Engineer: The target is limonene-1,2-epoxide hydrolase from Nocardia seriolae, possibly just one domain of it.

Target sequence: MSTTPETRTVIENYIRAMLARFDTTAPITQEVHGVLADGDRAVAEWTTRATTAAGEEYVNDVVITFRVTGGRIAEAREHFDTAYAARLLFNAG

Starting minibinder: MSDLLRALFLAEKLAEKLRRKEEKEGDPDKAIEEIIKIIKKKFPNLTEAQIKQIESALRVTFKYRRPDSKVKFSGDGAELVLEF

Where is the site?

Analyst: It spans a target strand running through R72 to H79, a helical face around Y14, M18 and R21, and a hydrophobic patch including F80, L89 and F90. Structures and outcomes here are computed, with each verdict drawn from scoring a predicted interface rather than from measurement.

Engineer: Each variant is compared with the running best, initially the starting binder. What does L5R+L80F do?

Analyst: It ranks far worse. In the binder's first helix, L5 lies against target I28, Y58 and L89; in its fourth, L80 meets target F80, T82, A86 and F90. The variant has no reliable pose. Charge or extra bulk may disrupt these largely nonpolar surroundings, but neither swap is isolated.

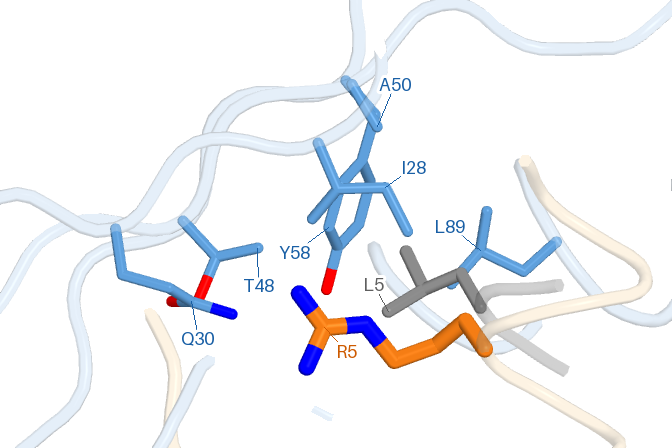
L5R laid onto the earlier pose near target I28, Y58 and L89, with the old side chain gray, the new orange and target residues blue. The close-ups each come from a single predicted structure, whose polar contacts are dashed; the text goes by what most predictions agree on, which may be fewer bonds.

Engineer: And L80K alone?

Analyst: The ranking hardly moves, so the start remains the running best. Lysine keeps only target A86 among leucine's partners, while binder S74 and G77 gain hydrogen bonds to target T82, perhaps compensating.

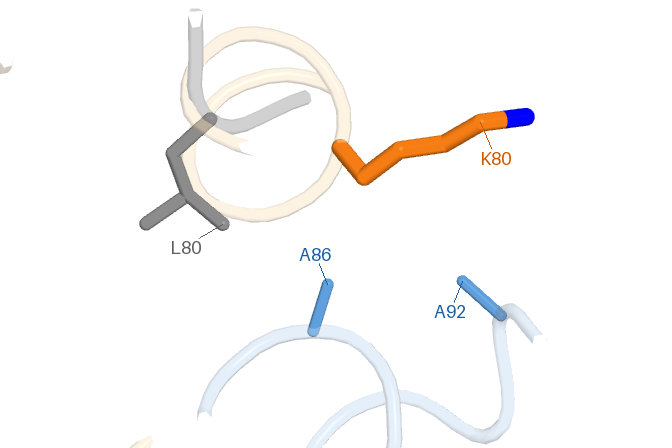
L80K near target A86 and A92, with the old binder laid onto the new pose.

Engineer: What about R6P+S74E?

Analyst: It is expected to be a far stronger binder and becomes the running best. Proline, early in the first helix, gives up arginine's hydrogen bond to the target L89 backbone but still touches L89 and F90. On the binder strand, E74 adds a salt bridge to target R77 and contact with H79. Charge pairing plausibly helps, though the credit cannot be divided.

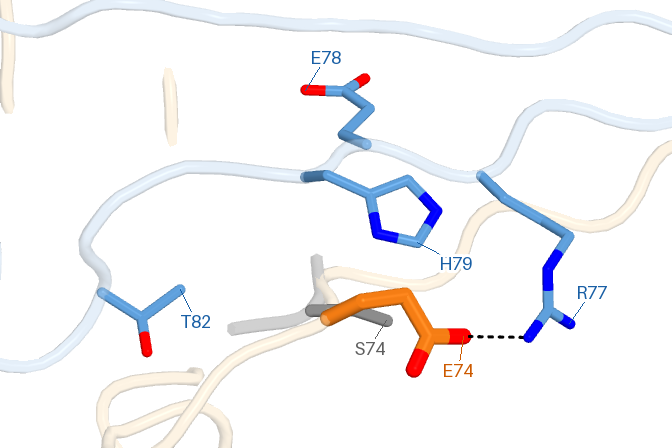
S74E beside target R77, E78 and H79.

Engineer: A57I, in the third helix?

Analyst: That ranks better and is carried forward. Alanine only grazes target M18 and R21, whereas isoleucine rests against both and F22. The larger hydrophobic side chain probably fills space that alanine leaves open.

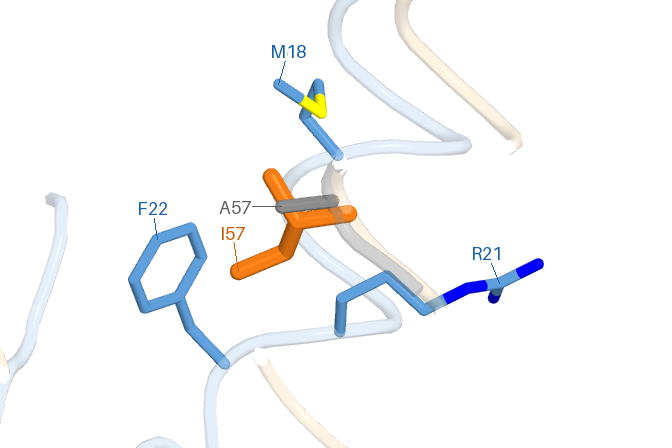
A57I beside target M18, R21 and F22.

Engineer: How does P6R+R66D fare?

Analyst: It underperforms in silico and is dropped. R6 recovers its hydrogen bond to target L89. In the binder loop, D66 keeps the backbone bond to target I73 but loses arginine's packing along R72, I73 and A74. Aspartate may be too short, although losing proline could also matter.

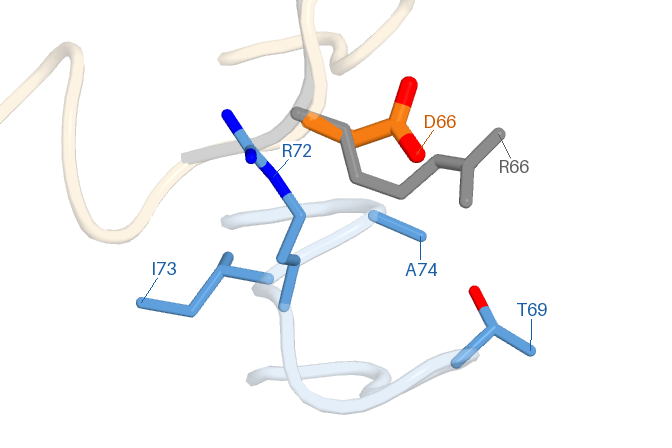
R66D near target T69, R72, I73 and A74.

Engineer: M1D+F62Y?

Analyst: It ranks about the same and is not kept. The binder's first residue trades contact with target A53 for a backbone bond to T51. Position 62, in the third helix, bonds to target R72 through its backbone, which either aromatic residue can supply.

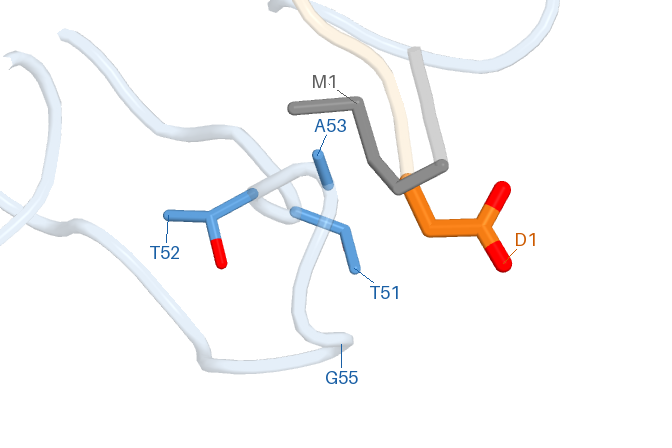
M1D near target T51, T52 and A53.

Engineer: What if E74D shortens the strand's acid?

Analyst: Predicted binding is essentially unchanged, and E74 stays. Aspartate loses contact with target H79 but preserves the R77 salt bridge and backbone bonds to E78 and F80. Charge seems to matter more than length here.

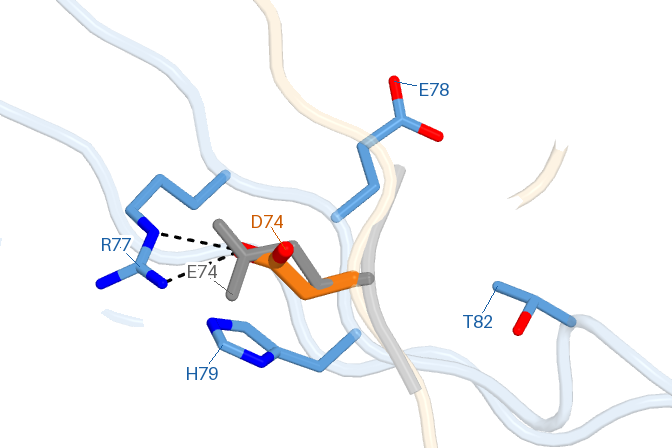
E74D beside target R77, E78 and H79.

Engineer: And F9W+E12R, both in the first helix?

Analyst: The pair is predicted to weaken binding sharply, so it is discarded. W9 keeps target F80 and F90 but exchanges L89 for A85. R12 turns a like-charge encounter with target E78 into a salt bridge, yet binder R65 loses its hydrogen bond to target Y14. Tryptophan's bulk or crowded positive charges could be responsible.

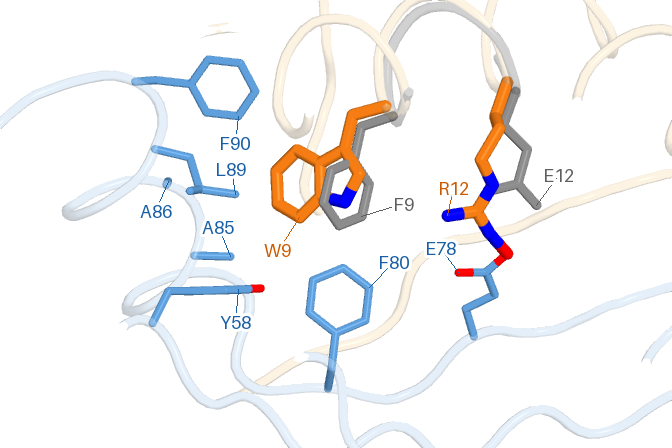
F9W+E12R near target E78, F80, A85, L89 and F90.

Engineer: Y64F+K72F?

Analyst: It ties with the running best, which stands. At the end of the third helix, F64 retains tyrosine's contacts with target N13, Y14 and A17, suggesting the hydroxyl is dispensable. Binder F72 removes a positive charge near target R77 and touches E75 and R77, with backbone pairing intact, but no net benefit appears.

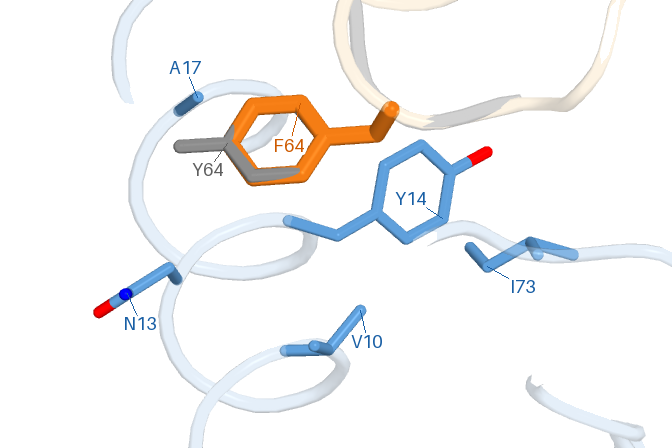
Y64F beside target N13, Y14 and A17.

Engineer: What comes of P6E+L80M?

Analyst: It is inferior by the score and set aside. E6 still touches target F90, placing a charge beside an aromatic ring. M80 keeps target T82 and trades F80 and A86 for F90. Since position 80 tolerates lysine in an earlier design, replacing proline is a suspect, though unproven.

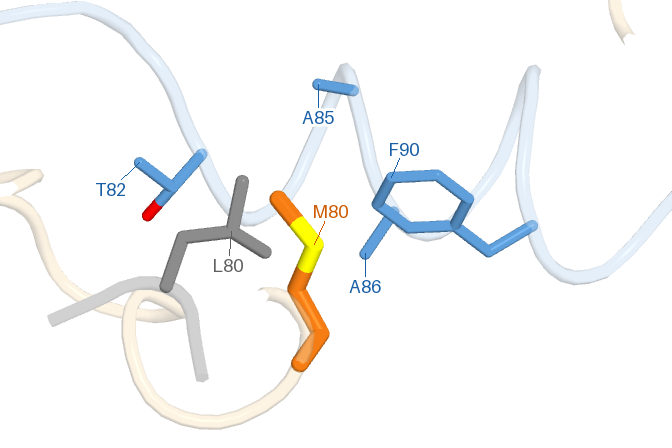
L80M near target T82, A86 and F90, with the old binder laid onto the new pose.

Engineer: M1L by itself?

Analyst: The result is level, so methionine remains. Leucine touches target T51 instead of A53. This end of the binder appears to accept several arrangements.

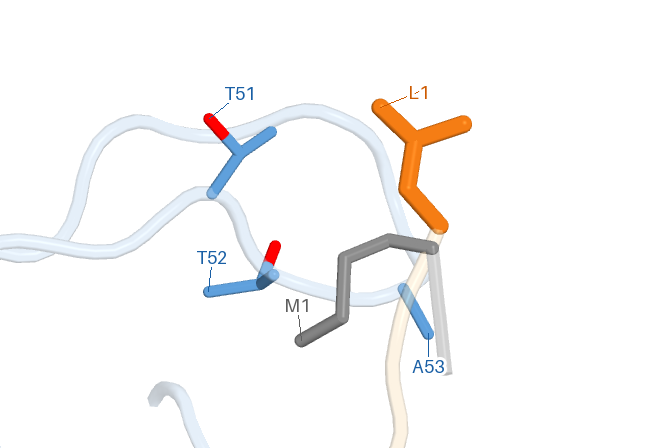
M1L near target T51, T52 and A53.

Engineer: F9Y+K72I?

Analyst: It performs comparably in silico and is not adopted. Y9 keeps all of phenylalanine's partners, target F80, L89 and F90, so a similarly sized ring seems to fit. Binder I72 adds contact with target E75 and R77 while preserving the backbone bonds.

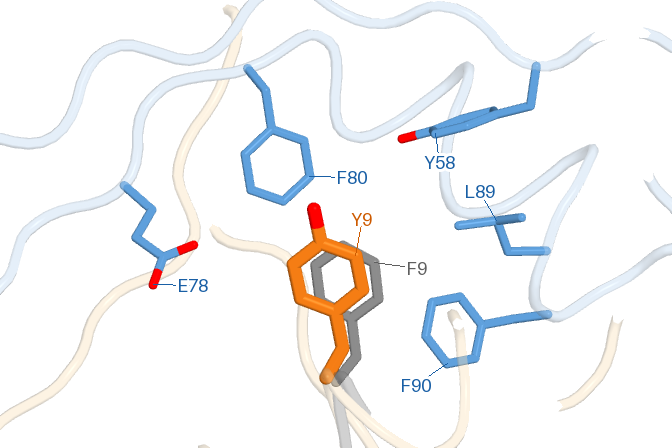
F9Y beside target F80, L89 and F90.

Engineer: How about K70R+V71A on the strand?

Analyst: This variant ranks worse and is left behind. R70 maintains the backbone bonds to target A74 and A76. Binder V71 packs against target E78, but alanine merely brushes A76. Lost side-chain volume is the likelier cause, although the swaps come together.

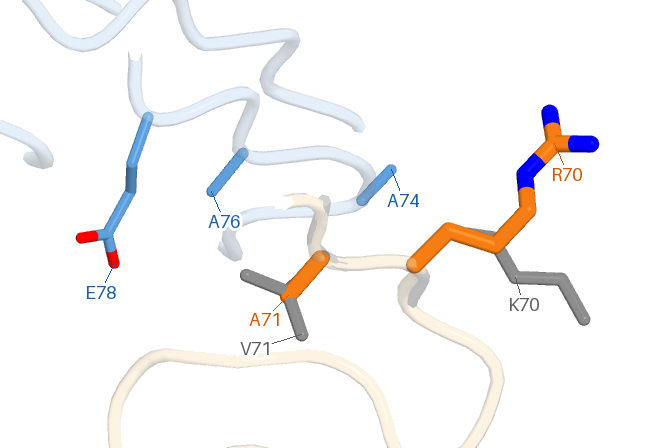
K70R+V71A along target A74, A76 and E78.

Engineer: I57V+R65Q?

Analyst: No real change is predicted, and the running best holds. V57 still reaches target M18, R21 and F22. In the binder loop, Q65 stays against target I73 but loses arginine's hydrogen bond to Y14 and salt bridge to E78. Those polar links apparently add little overall.

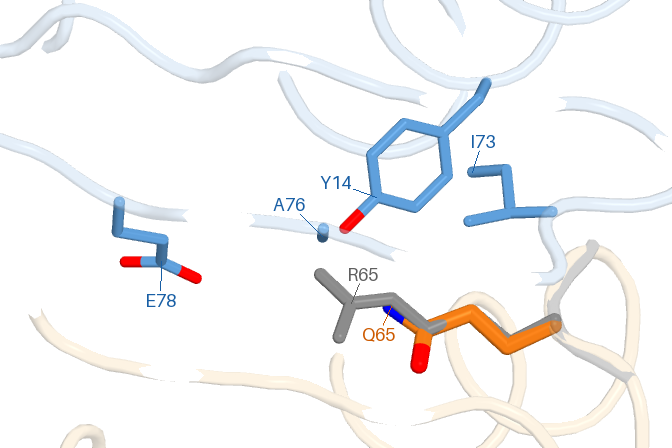
R65Q near target Y14, I73 and E78.

Engineer: And R65F+V71L?

Analyst: It outperforms the running best in silico and takes its place. F65 replaces those same polar links with packing against target Y14 and A76, while retaining I73. L71 reaches target A76 as well as E78. Together they probably make a snugger hydrophobic cluster, though neither earns the credit alone.

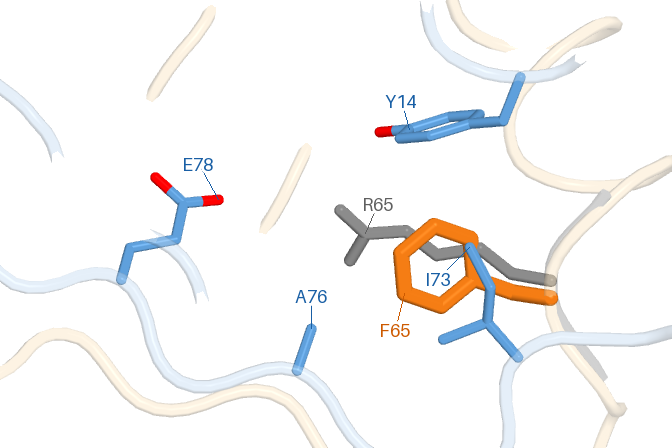
R65F beside target Y14, I73 and A76.

Engineer: What does K72A+D76E do?

Analyst: It ranks about equally and is passed over. Binder A72 still pairs with the backbone of target A76 and E78, and binder E76, in the following loop, keeps its backbone bond to target T82. Neither interaction needs a particular side chain.

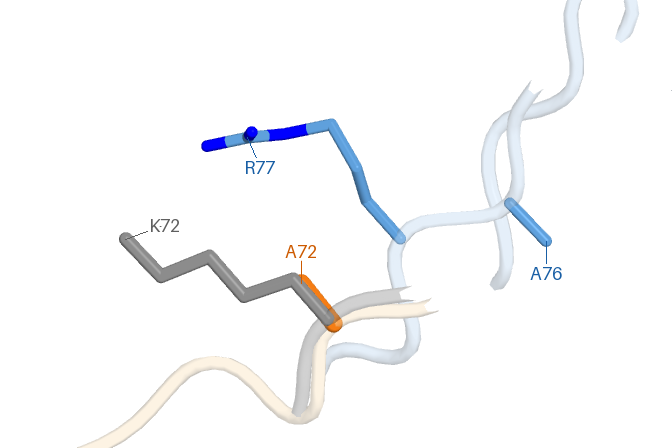
K72A near target A76 and R77.

Engineer: I57V+K72T?

Analyst: The score barely separates it from the running best, which stays. Valine again covers target M18, R21 and F22, and threonine preserves the strand pairing. Binder S56 loses its grip on target R21 without an evident net cost.

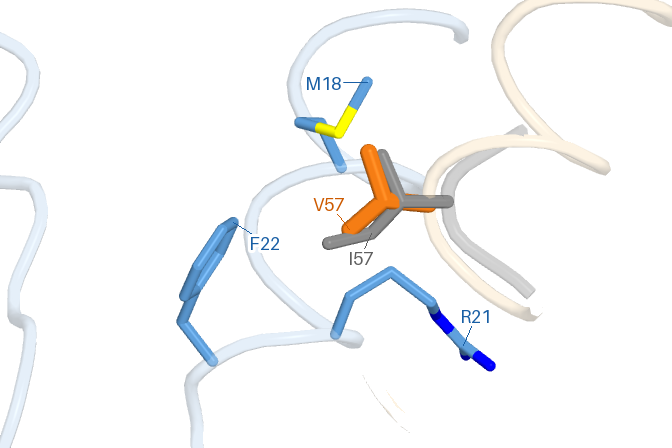
I57V beside target M18, R21 and F22.

Engineer: F84W, at the binder's tail?

Analyst: Expected binding is much the same, and the swap is not retained. Phenylalanine touches target F90, whereas tryptophan finds no consistent partner, suggesting this contact is peripheral.

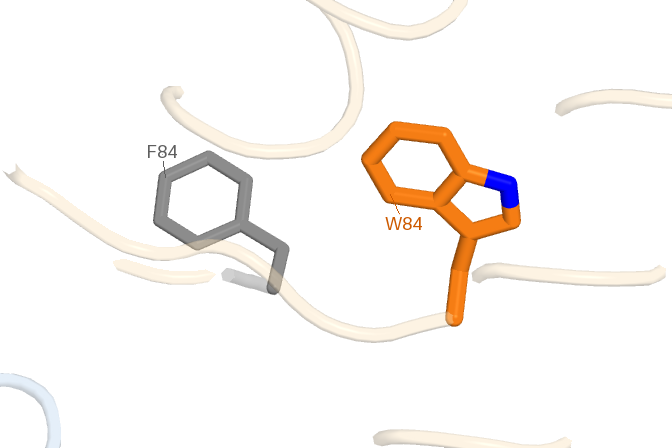
F84W with the old binder laid onto the new pose and no target residue close enough to draw.

Engineer: Which design is best overall?

Analyst: The one carrying R6P+A57I+R65F+V71L+S74E. It ranks far better than the start, with a confidently predicted interface.

Final sequence: MSDLLPALFLAEKLAEKLRRKEEKEGDPDKAIEEIIKIIKKKFPNLTEAQIKQIESILRVTFKYFRPDSKLKFEGDGAELVLEF

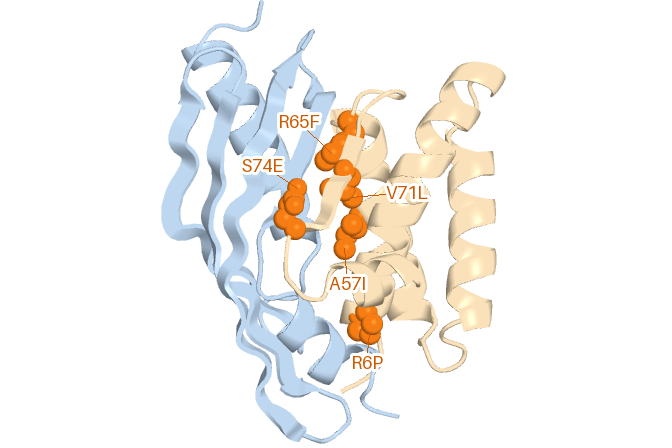
The final complex, with the target pale blue, the binder pale orange and side chains differing from the start as orange spheres.

Engineer: So what does this target want from a binder?

Analyst: The predictions favor a binder strand, positions 70 to 74, paired backbone to backbone with target A74 through F80. Along it they favor leucine at 71 and either acid at 74, facing target R77, while 72 is permissive. Nearby, they favor an aromatic ring at 64, phenylalanine at 65 against target Y14, I73 and A76, and arginine at 66. The clearest single-swap lesson is a branched hydrophobic residue at binder 57, covering target M18, R21 and F22. For the patch around target L89 and F90, they favor binder L5, P6 and phenylalanine or tyrosine at 9.

The predictions argue against L5R+L80F and F9W+E12R most strongly, and also against variants that replace P6 with a charge or shorten binder 66 or 71. All those warnings come from paired swaps, so individual blame remains uncertain.